Changes to a minibinder against a PqqD family protein

The target is a bacterial PqqD family protein.

Target sequence: MTPHDTLELSDDGFLFDHRRGASYVLNPTGVLLLKWMNQGLSQADVIHRMVETWAIDAQRASRDLAGFVQRLDNQRLLGGREN

Starting binder: MKRKYKKPERIDSNSPEDYGLSSEEYKNQEKLAELGYEILREFKPTTLEELRAALKEYKKLRREILQ

Predicted complex (target, then binder):
């Protein structure tokens, strides 16, 4: 899953979708998650980063990442190939 | 709400406090999120340039909230 190329992410939690002129607010956790996804890390790699960064267990990280990814998908912010 | 303006949406993890945040840290994240909403509501950016202008204002004001 890869965020759309039309997204602009700020370290301060602003996310802009150039296609729609839509803006979003992320908490600091969301900023890191999106940055790692933008770096092309796999879902497993992102989970590993979450575990290392926040000292949470992998099952918790997996659920939280899935929820975050679902929210991005609900906003049509995922793309890469198809959308 | 009208036109193509889309009210800002929060895209958060499900459990910010599960990541070891103190109550104060959590409140600060909420303050920053609210500032972000206010800036986006006032600037209503529809282009990247407008968003970048909003971001500069956000950065200026966020320092006051964190300090």
């Amino acid at each position: 899953m890869t965020p759309h190329d039309t997204l602009e992410l700020s370290d301060d939690g602003f996310l802009f979708d150039h296609r729609r002129g839509a803006s979003y607010v992320l908490n600091p956790t969301g900023v890191l998650l999106l940055k790692w996804m933008n770096q092309g890390l796999s879902q497993a790699d992102v989970i590993h980063r979450m575990v290392e960064t926040w000292a949470i267990d992998a099952q918790r990280a997996s659920r939280d990442l899935a929820g975050f990814v679902q929210r991005l998908d609900n906003q049509r912010l995922l793309g890469g190939r198809e959308n | 709400m009208k036109r193509k303006y889309k009210k800002p949406e929060r895209i958060d993890s499900n459990s910010p406090e599960d990541y070891g945040l103190s109550s104060e840290e959590y409140k600060n994240q909420e303050k920053l999120a609210e500032l972000g909403y206010e800036i986006l509501r006032e600037f209503k950016p529809t282009t990247l340039e407008e968003l970048r202008a909003a971001l500069k204002e956000y950065k200026k004001l966020r320092r006051e909230i964190l300090q």

All structures and effects described here come from a predictive model, not from measurement, and real binding may differ.

The first design, A33W on the starting binder, is predicted to be neutral. In the binder's first helix, A33 only grazes target V25, whereas tryptophan lies against target V25, L26 and N27. The wider contact brings no evident benefit, and the starting binder remains the parent.

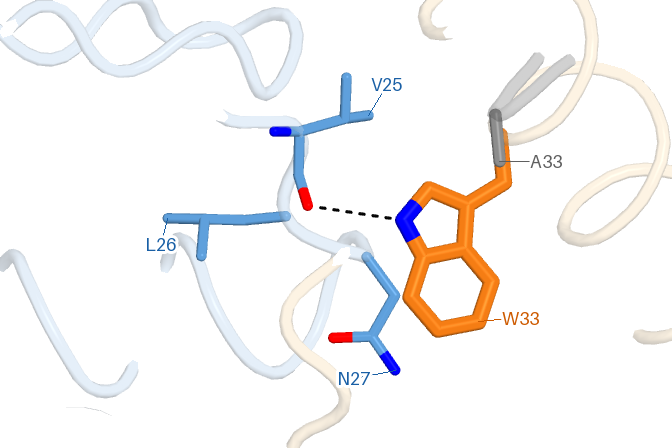
A33W beside target V25, L26 and N27, with the old side chain gray, the new one orange and target residues blue. The close-ups each come from a single predicted structure, whose polar contacts are dashed; the text goes by what most predictions agree on, which may be fewer bonds.

Y19A is also predicted to be neutral. This loop tyrosine rests on target T29, W54 and I56 and hydrogen bonds to target D64, while alanine keeps only the W54 contact. The ring seems dispensable despite its reach. The parent stays the same.

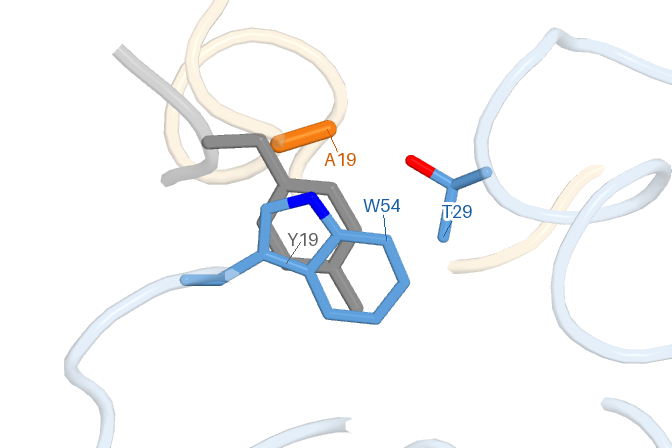
Y19A with target T29 and W54, the old binder overlaid on the new pose.

For D18Y+Y37M, the prediction is strongly beneficial. In the binder's loop, D18 gives up a salt bridge with target R60, and the tyrosine only brushes target N27. In the first helix, M37 settles against target V25, which Y37 hardly reached. A flexible, nonpolar methionine may suit that valine better, but the gain cannot be assigned to either change alone. This design becomes the parent.

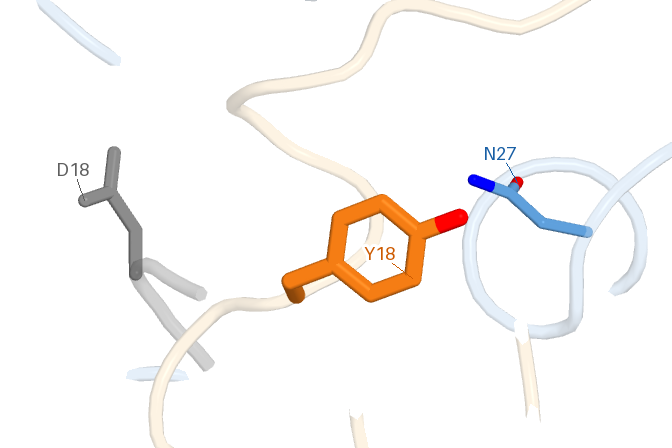
D18Y near target N27, the old binder overlaid on the new pose.

I11Y+T46N is predicted to be deleterious. I11, on the binder's strand, sits among target Y24, L26, F68 and L72 and makes a backbone hydrogen bond with target V25. Tyrosine retains only the Y24 contact. Loop position 46 stays at the fringe of target F16 and G21 with either residue. A ring too large for the hydrophobic pocket is the likelier cause, though the changes are not tested apart. Both are dropped.

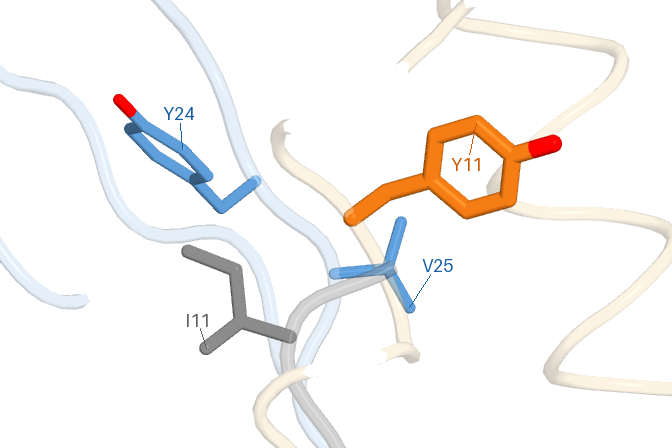
I11Y with target Y24 and V25, the old binder overlaid on the new pose.

L51F, in the binder's second helix, is predicted to be beneficial. Leucine contacts target F14 and F16, and phenylalanine extends this to target L15 and S23. Elsewhere, binder E9 gains a backbone hydrogen bond with target S23, and binder R52 a salt bridge with target E8. The flat ring probably covers this aromatic face of the target's strands more fully. F51 is carried forward.

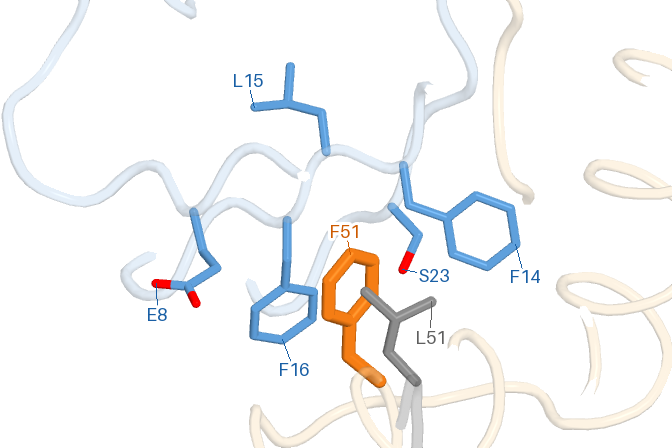
L51F with target E8, F14, L15, F16 and S23.

Reversing a charge on the binder's strand with E9K is predicted to be neutral. Lysine keeps the backbone hydrogen bonds to target S23 and V25 and the contact with Y24, losing only target Q75. The position seems to work mainly through its backbone. The parent keeps E9.

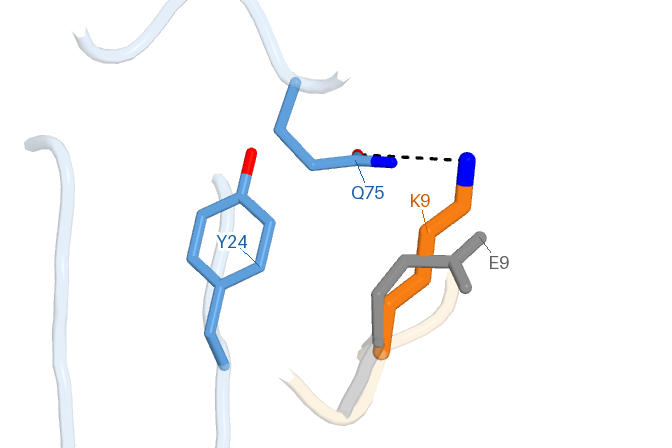
E9K with target Y24 and Q75.

The predicted effect of F51M is deleterious. Methionine still reaches target F14, F16 and S23 but not L15, and the salt bridge from binder R52 to target E8 disappears. With leucine also behind phenylalanine, this site appears to prefer a broad, rigid ring to an aliphatic chain. F51 stays.

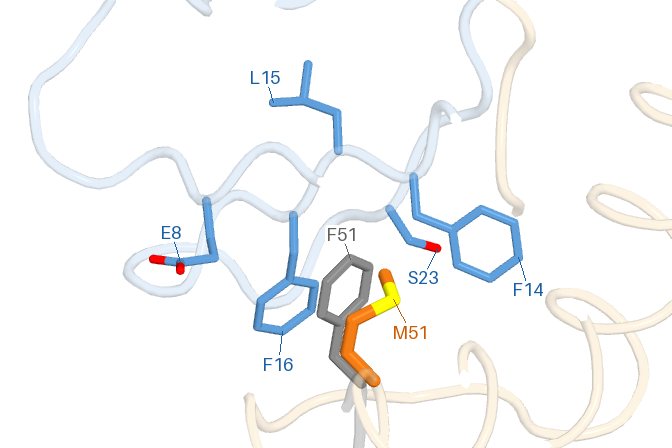
F51M with target E8, F14, L15, F16 and S23.

A54V, in the second helix, is predicted to be deleterious. Both residues make only marginal contact with target F14, but binder F51, a turn away, loses its contact with target S23. The branched valine may crowd its neighbors, and it is less suited to a helix than alanine. The change is discarded.

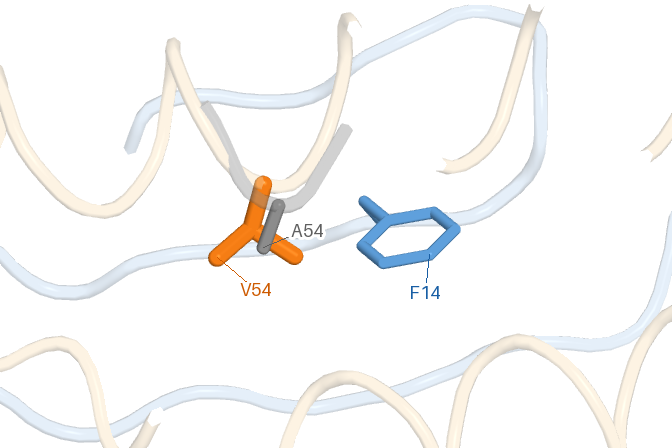
A54V near target F14.

Y19E comes out neutral in the prediction. Tyrosine's contacts with target T29, W54, I56, R60 and D64 all go, and glutamate finds no lasting partner. A new hydrogen bond from binder S15 to target T29 may compensate, but the alanine result already suggests that little depends on this side chain. The parent is unchanged.

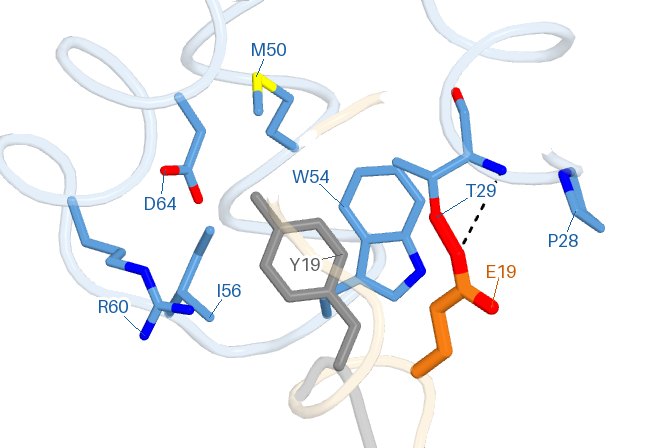
Y19E with target P28, T29, M50, W54, I56, R60 and D64.

S13A, in the loop after the binder's strand, is predicted to be beneficial. The backbone hydrogen bond to target N27 and the contact with T29 persist, and alanine also meets target F68. A methyl group plausibly suits that nonpolar ring better than a hydroxyl does. This design is the new parent.

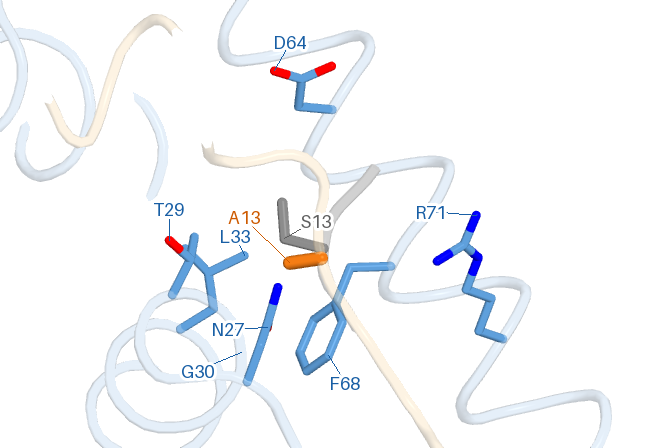
S13A with target N27, T29, G30, L33, D64, F68 and R71.

On this parent, E9K is again predicted to be neutral. As before, the backbone pairing with target S23 and V25 and the contact with Y24 survive, while the Q75 contact goes. Either charge seems acceptable, and E9 is retained.

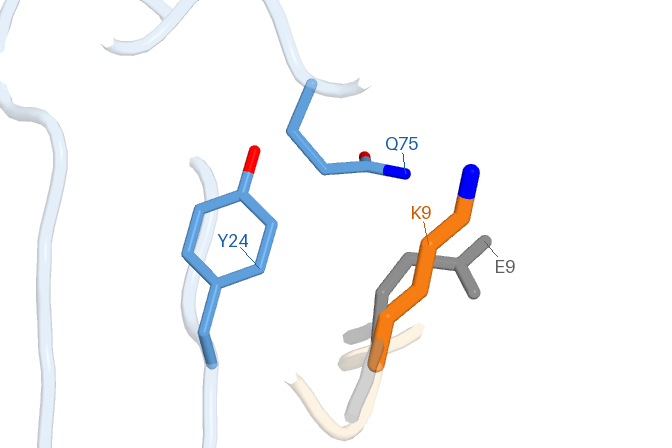
E9K on the A13 parent, with target Y24 and Q75.

R10D+L40I is predicted to be strongly deleterious. Position 10, on the binder's strand, only skims target V25 before and after, and I40 in the first helix touches target F14 and S23 just as leucine does. The contacts do not explain the loss. Aspartate is a poor strand former and isoleucine branches close to the helix backbone, so either could be responsible. Neither is kept.

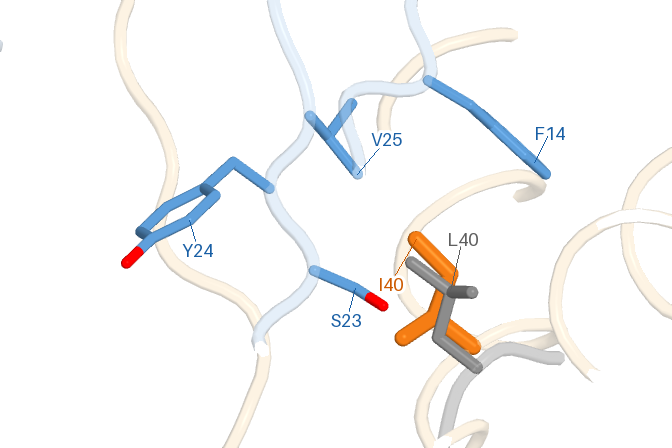
L40I with target F14, S23, Y24 and V25.

Together, E9K+Y19D are predicted to be neutral. K9 again preserves the strand pairing and loses target Q75. In this parent Y19 lies against target P28, T29 and W54, whereas aspartate holds no consistent contact. This agrees with the tolerance already seen at both positions, and the parent stands.

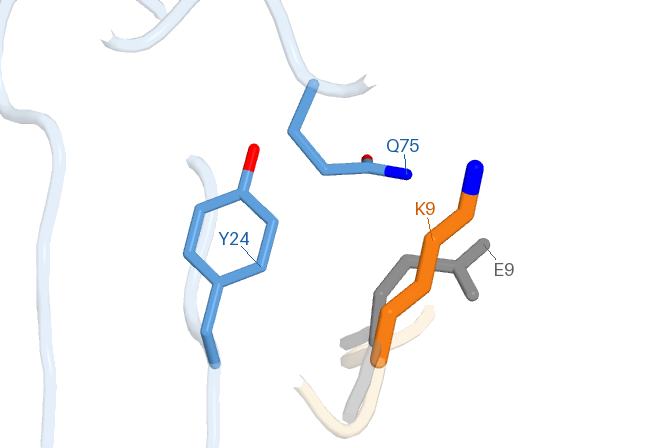
E9K in the E9K+Y19D design, with target Y24 and Q75.

With A54R, the predicted effect is strongly deleterious. Alanine's slight contact with target F14 is lost, arginine makes no stable contact in its place, and binder K59 loses a salt bridge with target D12. Since valine also does worse than alanine, there may be little room here, and a long, charged chain would be especially awkward beside a hydrophobic patch. A54 stays.

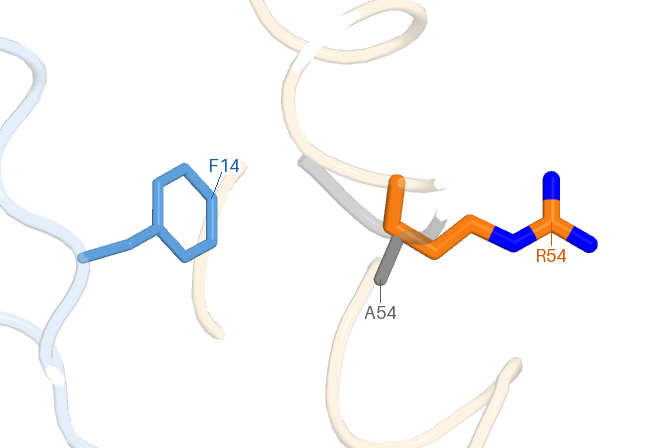
A54R near target F14.

L40M+L48K is predicted to be strongly deleterious. M40 keeps leucine's contacts with target F14 and S23. In the second helix, L48 lies on target E8 and F16, but lysine leaves both and touches target H18. Losing nonpolar cover over F16 is a plausible cause, although the methionine may contribute. Both leucines are retained.

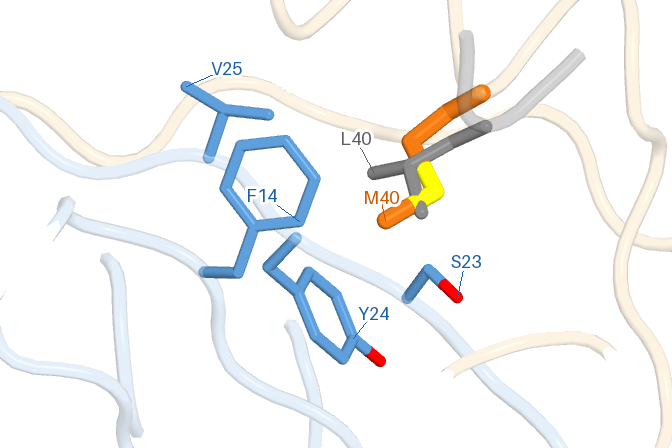
L40M with target F14, S23, Y24 and V25.

N14G, in the binder's loop, is predicted to be beneficial. Asparagine touches and hydrogen bonds to target D64, which glycine scarcely reaches. Binder Y19 gains a contact with D64, while binder I11 loses one with target Q75. These shifts do not clearly account for the gain, but glycine may let the loop adopt a less strained shape. The change is kept.

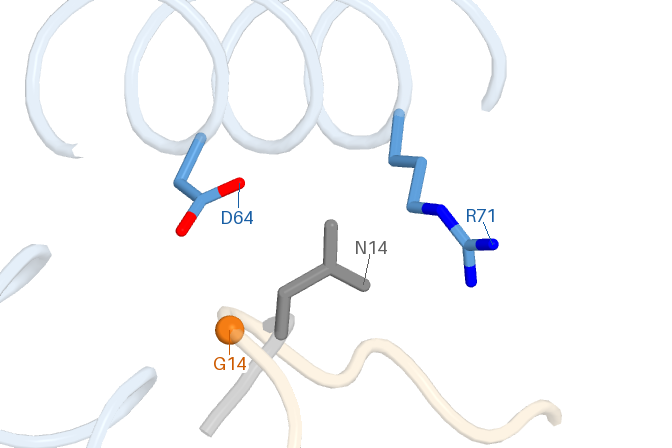
N14G with target D64 and R71.

The best design overall carries S13A+N14G+D18Y+Y37M+L51F. It is predicted to be much better than the starting binder, with a confidently modelled interface.

Final binder: MKRKYKKPERIDAGSPEYYGLSSEEYKNQEKLAELGMEILREFKPTTLEEFRAALKEYKKLRREILQ

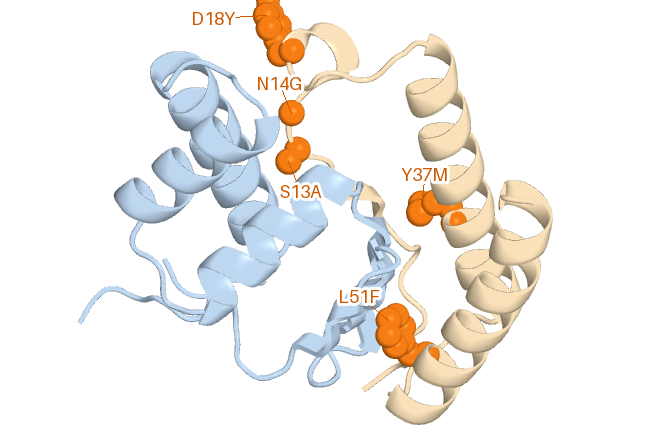
The final complex, with the target pale blue, the binder pale orange and the side chains that differ from the start as orange spheres.

The predictions favor a binder that pairs a strand with target S23 and V25 and covers the hydrophobic surfaces on either side. On one side, binder I11 fits among target Y24, L26, F68 and L72, followed by a small, nonpolar A13 against F68 and a glycine at 14. On the other, target F14 and F16 are best served by an aromatic ring at binder 51, surrounded by L40, L48, L55 and Y58, with position 54 kept as small as alanine. Binder R52 and R62 border this patch with salt bridges to target E8 and D12, though neither is tested directly. Y18 and M37 are favored as a pair, and in the final model they lie on target R60 and V25, respectively.

Binder position 9 accepts either charge, 19 tolerates alanine or an acidic residue, and extra bulk at 33 brings no predicted gain. The predictions disfavor leucine or methionine in place of F51, and valine or arginine at 54. Tyrosine at 11, aspartate at 10, lysine at 48 and replacements for L40 also look best avoided, with less certainty because each appears only alongside another change.